Mutating a minibinder against an actinomycete polyketide cyclase family protein

The starting design is a 64-residue, three-helix minibinder. It sits across strands and a helix of its target, an Actinomycetes protein of the polyketide cyclase / dehydrase and lipid transport family.

Target sequence: MSATTSESTDPGPPQPPAGLDLTPFAFSRRCWVALAPDSVYRLISDVSLIELWSPSASAVSYEPGDGPWVGARFHGRNRRDGREWGTRSEVVRADPGSAFAFVVGGAEHGIVRWEWLLRKQGTGSIVEQTWRLLRTDPVLGDTPGDLHALRDHMARSAESTLLALAEWIAGRGAH

Starting binder: MEELTREEFDRLERLVAEFYRRLRGLSPEAFRAQLRFFVILYERARREGKSFEEFLREVEEFFR

Here is the predicted structure of the unmutated complex.
Amino acid sequence: MSATTSESTDPGPPQPPAGLDLTPFAFSRRCWVALAPDSVYRLISDVSLIELWSPSASAVSYEPGDGPWVGARFHGRNRRDGREWGTRSEVVRADPGSAFAFVVGGAEHGIVRWEWLLRKQGTGSIVEQTWRLLRTDPVLGDTPGDLHALRDHMARSAESTLLALAEWIAGRGAH
Amino acid sequence: MEELTREEFDRLERLVAEFYRRLRGLSPEAFRAQLRFFVILYERARREGKSFEEFLREVEEFFR
Repeated sequence: MSATTSESTDPGPPQPPAGLDLTPFAFSRRCWVALAPDSVYRLISDVSLIELWSPSASAVSYEPGDGPWVGARFHGRNRRDGREWGTRSEVVRADPGSAFAFVVGGAEHGIVRWEWLLRKQGTGSIVEQTWRLLRTDPVLGDTPGDLHALRDHMARSAESTLLALAEWIAGRGAH
Repeated sequence: MEELTREEFDRLERLVAEFYRRLRGLSPEAFRAQLRFFVILYERARREGKSFEEFLREVEEFFR
């Protein structure tokens, strides 16, 4: 419900607060894995598998009837520094063998965009994870210092995830 | 760990470093972890009877 004036106008959806540039709160990390892009895509788009590689995520699953397609929703648990919270995410890109992206908090009003990018490299793939802050939220912290700390933590987590994925893939290939 | 000579390790490290320099976007810690991954791959390849030269050629192919 919105307040109205005598002209009865309703502003559009909330915008990020003016004055805080969110550009610094982003990262990209990449590594090589010994598996072709289509096969990597099947692993990363099955969100229930993320807990095998991620140091912080658990209990991740698509909502009933949803899967790896744009508009699908999934939930999970995240843990950092003794704190634990639930998230709900919406898939915004699902290009087999190429890209899988989702927004924490839903596509329209979400706070964080994650993207997996895949490309062929030799007999395997370059796997990239990107993360960027879309808007502030008290759950993420209140100050630029809090947001820098969050970004740094998430970047280390993403590197850990990529490295664990690479090792997990190699172990399966060796049987 | 003990399976690579200093010369072999240096050659592997240079190859991996060149590849990751072109990729950009890894922290020094992540690069070291990737290098350890390739050392582990060599240890497995050696147990299967591959020479270092055969392994290095395969790594070059991965980066082609």

The binder's first helix lies against target strand residues Arg30, Cys31, Trp32, Gln121 and Ile126. Its next loop and second helix follow the target helix from Glu159 to Ala170, while its second and third helices both reach target Trp32. All structures and outcomes here are computed predictions, untested by experiment. Each step mutates the template, meaning the best design so far, and is compared with it.

1. Binder Gln34, in the second helix, rests on target Leu163. Is Gln34Arg a gain-of-affinity mutation? No, it reduces predicted affinity. The variant has no reliable pose, but a longer, charged side chain may fit poorly here.

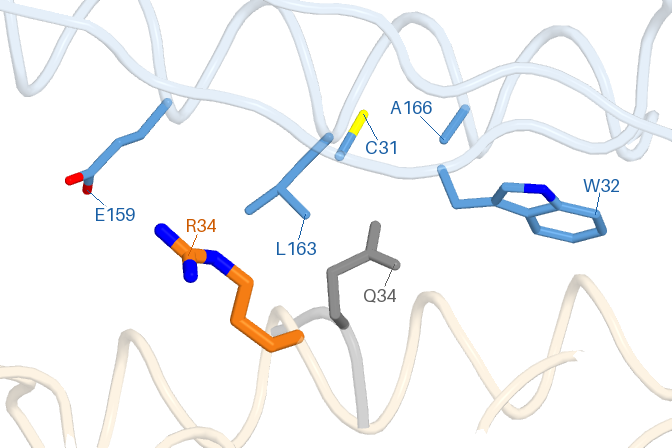
Gln34Arg near target Cys31, Trp32 and Leu163, with the old side chain gray, the new one orange and target residues blue. In every panel, a dashed line is a polar contact in that particular model; some don't hold up in repeat predictions, and the text doesn't count them.

2. Binder Leu41, further along that helix, only grazes target Ala170. Would Leu41Phe hurt the binder's grip? Yes, it is expected to weaken binding. The binder's placement becomes uncertain, perhaps because a rigid ring needs too much room.

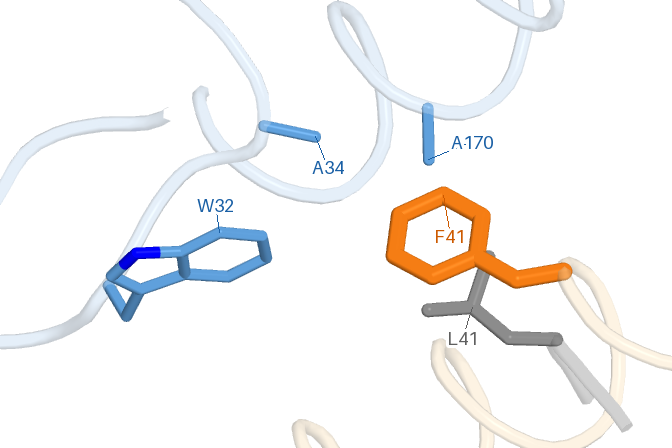
Leu41Phe near target Trp32, Ala34 and Ala170.

3. Binder Phe19, in the first helix, lies against target Trp32, Gln121 and Ile126. Would Phe19Tyr be a setback? Yes, predicted binding worsens. No dependable pose emerges; the added hydroxyl may be unwelcome in this largely nonpolar patch.

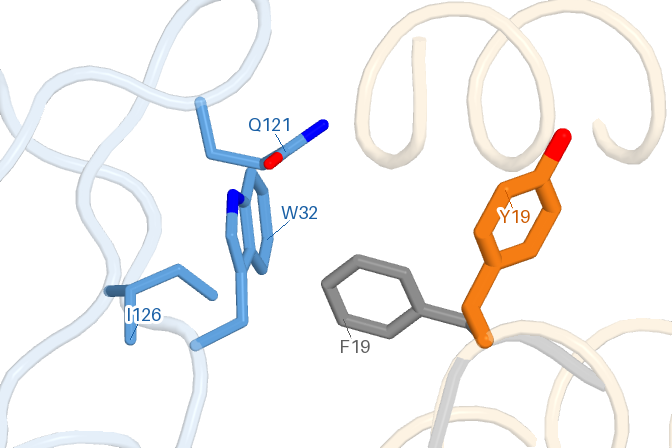
Phe19Tyr, overlaid on the earlier pose, near target Trp32, Gln121 and Ile126.

4. Binder Gln34 touches target Leu163, and third-helix Phe63 makes a backbone hydrogen bond to target Gln121. What is the call on Gln34Phe/Phe63Ala: keep, cut or indifferent? Cut; modelled binding worsens. The new contacts are uncertain, and neither mutation can be blamed alone.

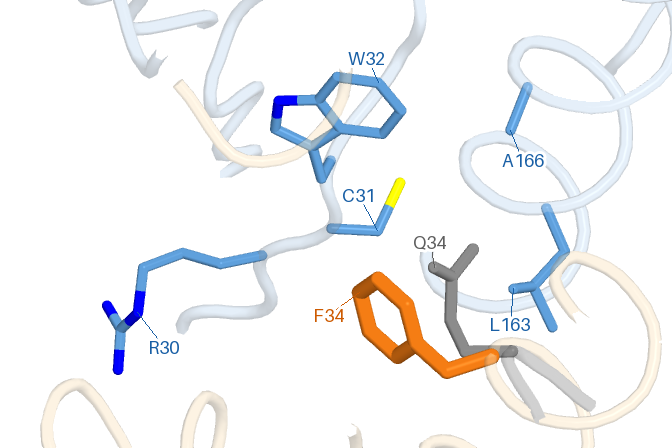
Gln34Phe, overlaid on the earlier pose, near target Cys31, Trp32 and Leu163.

5. One turn from the binder's Gln34 contact with target Leu163, its Phe37 covers target Ala166, Glu167 and Ala170. After Gln34Phe/Phe37Ile, does it bind more or less avidly? Less avidly, by prediction. It finds no clear placement, possibly because the pair reshapes the face that meets the target helix.

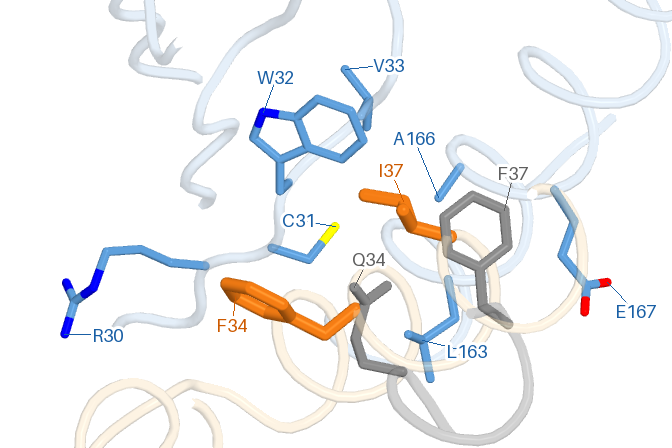
Gln34Phe/Phe37Ile, overlaid on the earlier pose, near target Trp32, Leu163, Ala166 and Glu167.

6. Binder Leu23, ending the first helix, touches target Ile126 and makes a backbone hydrogen bond to target Arg30, while binder Gln34 meets target Leu163. In which direction does Leu23Met/Gln34Arg push binding? Downward, as computed. The pose is unresolved. Gln34Arg is unfavorable alone, so the methionine's effect remains unknown.

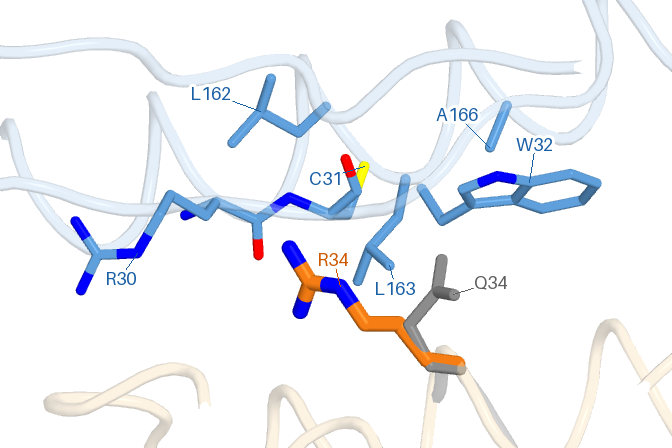
Gln34Arg, overlaid on the earlier pose, near target Cys31, Trp32 and Leu163.

7. Binder Phe62, in the third helix, leans on target Trp32. Is Phe62Ile a gain-of-affinity mutation? Yes, predicted affinity improves greatly, and this becomes the template. Ile62 still meets Trp32 and adds a backbone hydrogen bond to target Gln121, while the backbones of binder Gly25 and target Arg30 now bond. A smaller hydrophobic side chain may let the binder settle closer to the strands.

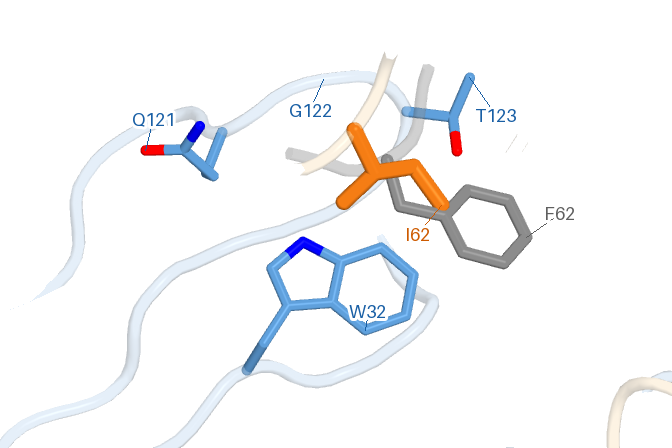
Phe62Ile near target Trp32, Gln121, Gly122 and Thr123.

8. Binder Phe38 meets target Trp32 from the second helix. Would Phe38Leu hurt the grip? Yes, predicted binding weakens sharply. No trustworthy pose remains, suggesting that leucine cannot replace the broad aromatic surface against the tryptophan.

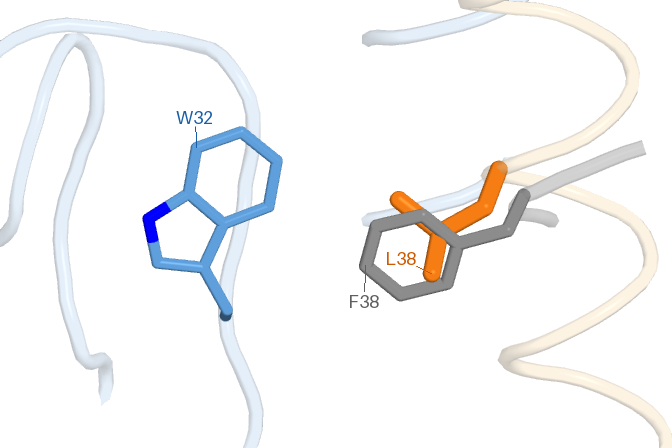
Phe38Leu beside target Trp32.

9. Binder Leu23 nestles against target Arg30 and Ile126, and both it and loop residue Arg24 make backbone hydrogen bonds to that arginine. Would Leu23Asp/Arg24Gln be a step backward? Yes, modelled binding is far worse. The binder cannot be placed reliably. Burying aspartate's charge beside Ile126 is a plausible cause, though neither mutation is tested separately.

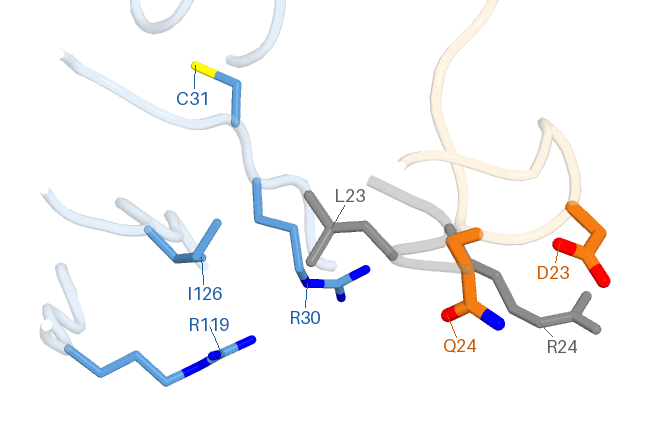
Leu23Asp/Arg24Gln, overlaid on the earlier pose, near target Arg30, Arg119 and Ile126.

10. Binder Phe37 now touches target Trp32, Ala166, Glu167 and Ala170. Is Phe37Val one to keep, cut or shrug at? Keep; predicted binding improves, and it joins the template. Val37 retains only Ala166 and Glu167 as partners. Despite reaching less of the target, a compact side chain may let the two helices fit together better.

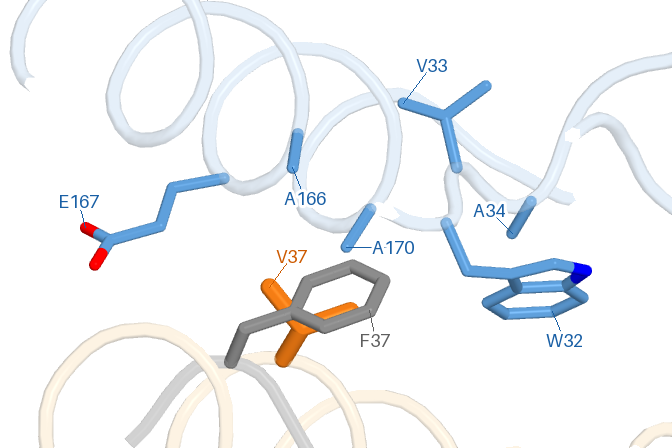
Phe37Val near target Trp32, Ala166, Glu167 and Ala170.

11. Binder Gln34 now contacts target Cys31 and Leu163, and Arg44, late in the same binder helix, touches target Gly173. After Gln34Phe/Arg44Ala, is binding more or less avid? Far less avid, the prediction suggests. No clear pose emerges. Every pair containing Gln34Phe has fared worse, which casts suspicion on the ring without isolating it.

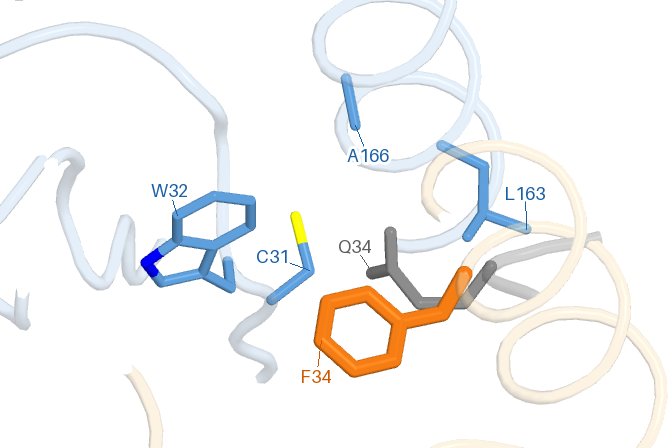
Gln34Phe, overlaid on the earlier pose, near target Cys31, Trp32, Leu163 and Ala166.

12. Binder Leu41 now rests on target Trp32 and Ala34. Which way does Leu41Met push binding? Nowhere; predicted binding stays about level, and the template stands. Met41 loses Ala34 but keeps Trp32, so a flexible nonpolar chain seems sufficient.

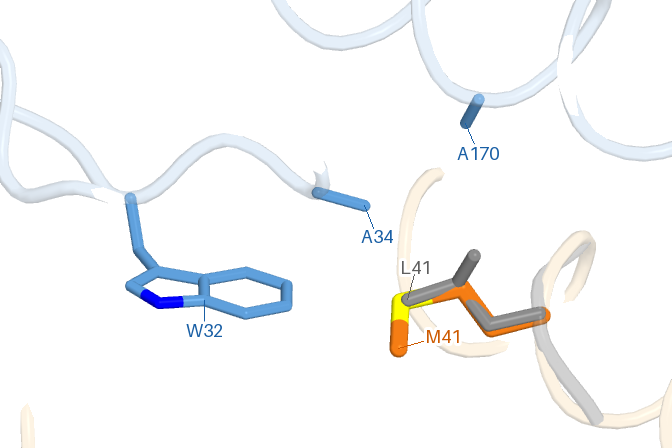
Leu41Met near target Trp32, Ala34 and Ala170.

13. Is Leu41Lys, replacing the same binder contact with target Trp32 and Ala34, a gain-of-affinity mutation? No, computed affinity falls. Lys41 keeps only Trp32, and binder Leu26 gains contact with target Arg30. Since methionine loses Ala34 harmlessly, the likelier cost is a charge in nonpolar surroundings.

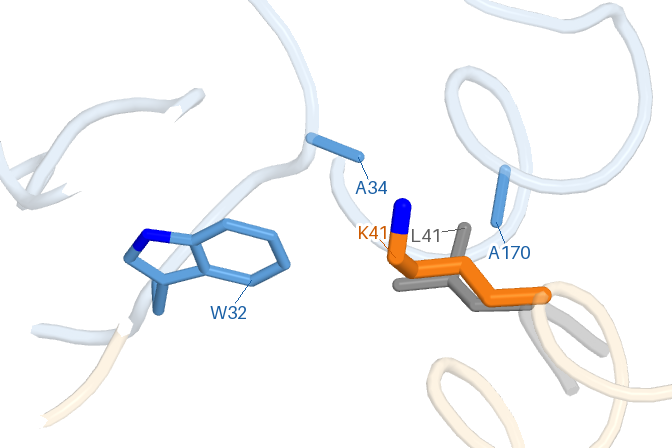
Leu41Lys near target Trp32, Ala34 and Ala170.

14. Would Arg44Ala alone, trimming the binder side chain that touches target Gly173, hurt the grip? No, binding is expected to hold steady, and the template keeps arginine. Ala44 makes no lasting target contact, so that interaction looks dispensable. This points to Gln34Phe as the main liability in step 11.

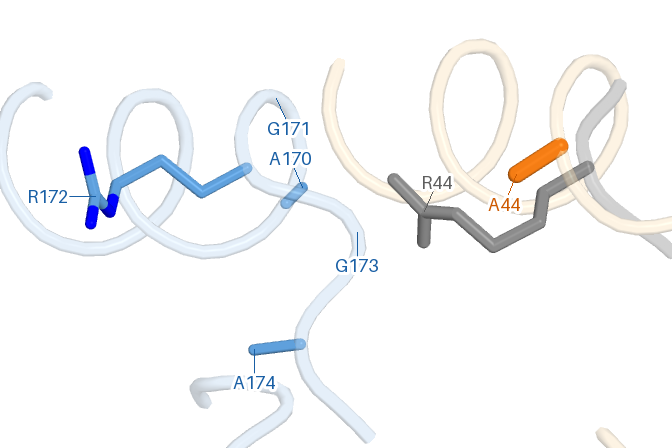
Arg44Ala near target Ala170, Arg172 and Gly173.

15. Binder Arg24 makes a backbone hydrogen bond from the loop to target Arg30. Would Arg24Gly be a step backward? No, it is a predicted step forward and enters the template. Gly24 has no stable target contact. Binder Phe19 gains target Gln121, but binder Leu26 loses its contact with target Glu159, binder Ser27 its backbone bond to that glutamate, and binder Gln34 its contact with target Leu163. These contacts do not explain the gain; glycine may ease the loop's turn.

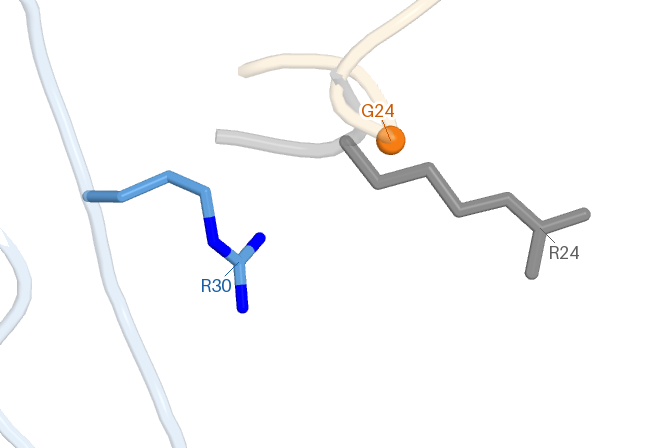
Arg24Gly beside target Arg30.

16. In the binder's first helix, Tyr20 touches target Cys31 and hydrogen-bonds to the backbone of target Trp32; in its second, Ala33 meets target Leu163. What is the call on Tyr20Met/Ala33Arg: keep, cut or indifferent? Keep; modelled binding improves, and both join the template. Met20 has no persistent target contact, while Arg33 keeps Leu163 and forms a salt bridge with target Glu167. The binder loop regains its lost links to target Arg30 and Glu159, and binder Gln34 leaves target Cys31. The charge pairing plausibly helps, but neither mutation can take sole credit.

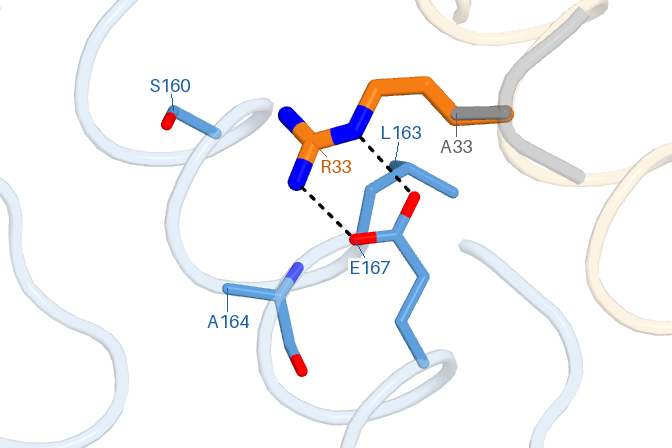
Ala33Arg near target Ser160, Leu163, Ala164 and Glu167.

17. Arg64, at the binder's C-terminus, just brushes target Gln121. After Arg64Ala, is binding more or less avid? Apparently neither; predicted binding looks unchanged, and the template stays. Ala64 is similarly peripheral, so this side chain probably matters little. Binder Leu23 picks up target Cys31 without evident benefit.

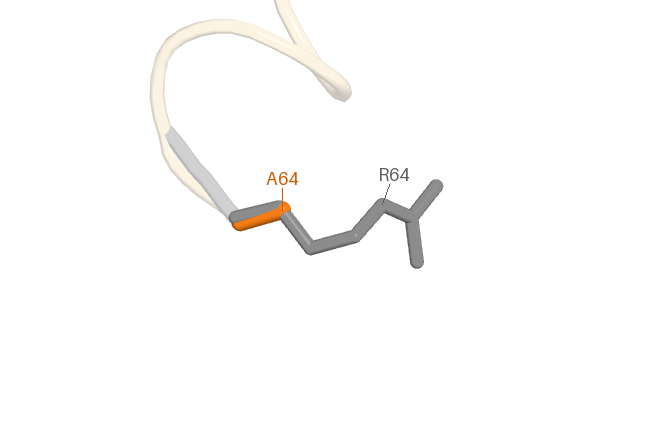
Arg64Ala, with no target residue near enough to draw.

18. Binder Arg33 lies on target Leu163 and pairs with target Glu167. In which direction does Arg33His push binding? Downward, by prediction. His33 keeps Leu163 but offers Glu167 a hydrogen bond in place of the salt bridge. Binder Leu23 and Leu26 gain target Cys31, while binder Phe19 and Gln34 stop packing against target Gln121 and Trp32, respectively. Shorter, mostly neutral histidine probably suits the glutamate less well.

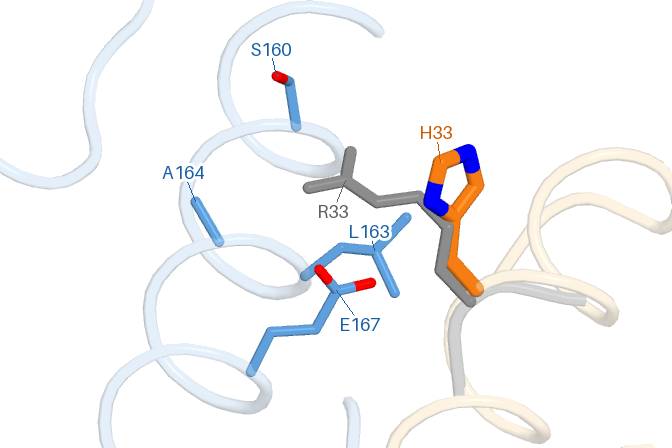
Arg33His near target Ser160, Leu163, Ala164 and Glu167.

19. Binder Gly25, in the loop, makes a backbone hydrogen bond to target Arg29. Is Gly25Asn a gain-of-affinity mutation? No, predicted affinity is about unchanged, and the template keeps glycine. Asn25 rests against Arg29 instead. The loop loses its Gly24 and Ser27 backbone bonds and its Leu26 contact with target Glu159, while binder Leu23 gains target Cys31. The new packing may offset those losses.

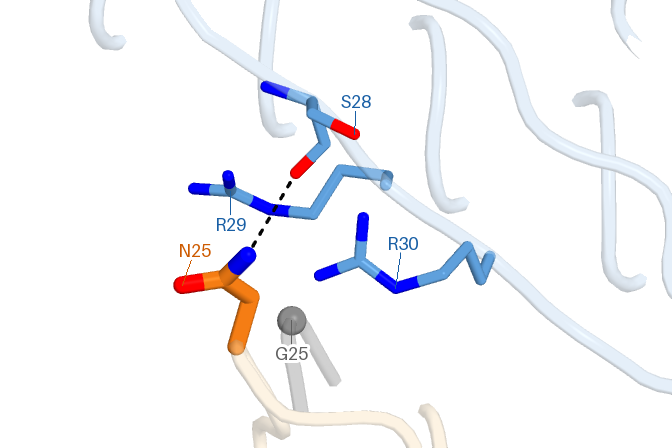
Gly25Asn near target Ser28, Arg29 and Arg30.

The best design overall comes from step 16. It carries Tyr20Met/Arg24Gly/Ala33Arg/Phe37Val/Phe62Ile, has a confidently modelled interface, and is predicted to bind far better than the start.

Final binder: MEELTREEFDRLERLVAEFMRRLGGLSPEAFRRQLRVFVILYERARREGKSFEEFLREVEEIFR

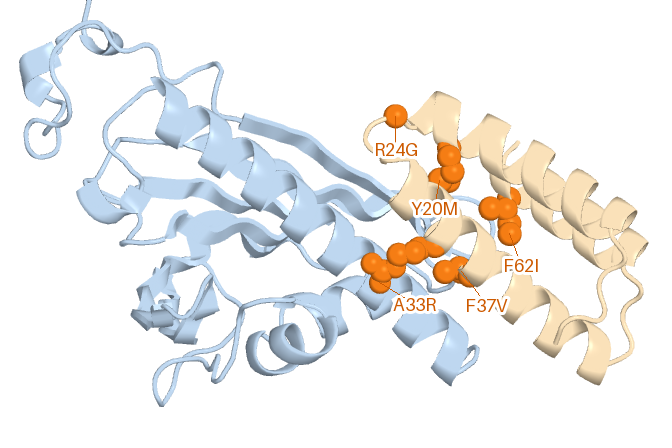
The final complex, with the target pale blue, the binder pale orange and side chains that differ from the start as orange spheres.

What does this target want from a binder? The predictions favor well-sized hydrophobic side chains around target Trp32: phenylalanine at binder position 38, isoleucine at 62, and leucine or methionine at 41. Binder Gln34 both touches that tryptophan and hydrogen-bonds to its backbone, while binder Phe19 and Leu23 cover target Ile126. Along the target helix, they favor compact valine at binder position 37 and arginine at 33, within reach of target Glu167. The binder loop, best with glycine at 24, offers backbone hydrogen bonds to target Arg29, Arg30 and Glu159.

Binder positions 25, 44 and 64 tolerate the replacements tried. The predictions argue against tyrosine at 19, histidine at 33, arginine and probably phenylalanine at 34, leucine at 38, and phenylalanine or lysine at 41. Aspartate at 23 also looks risky, though it appears only in a pair.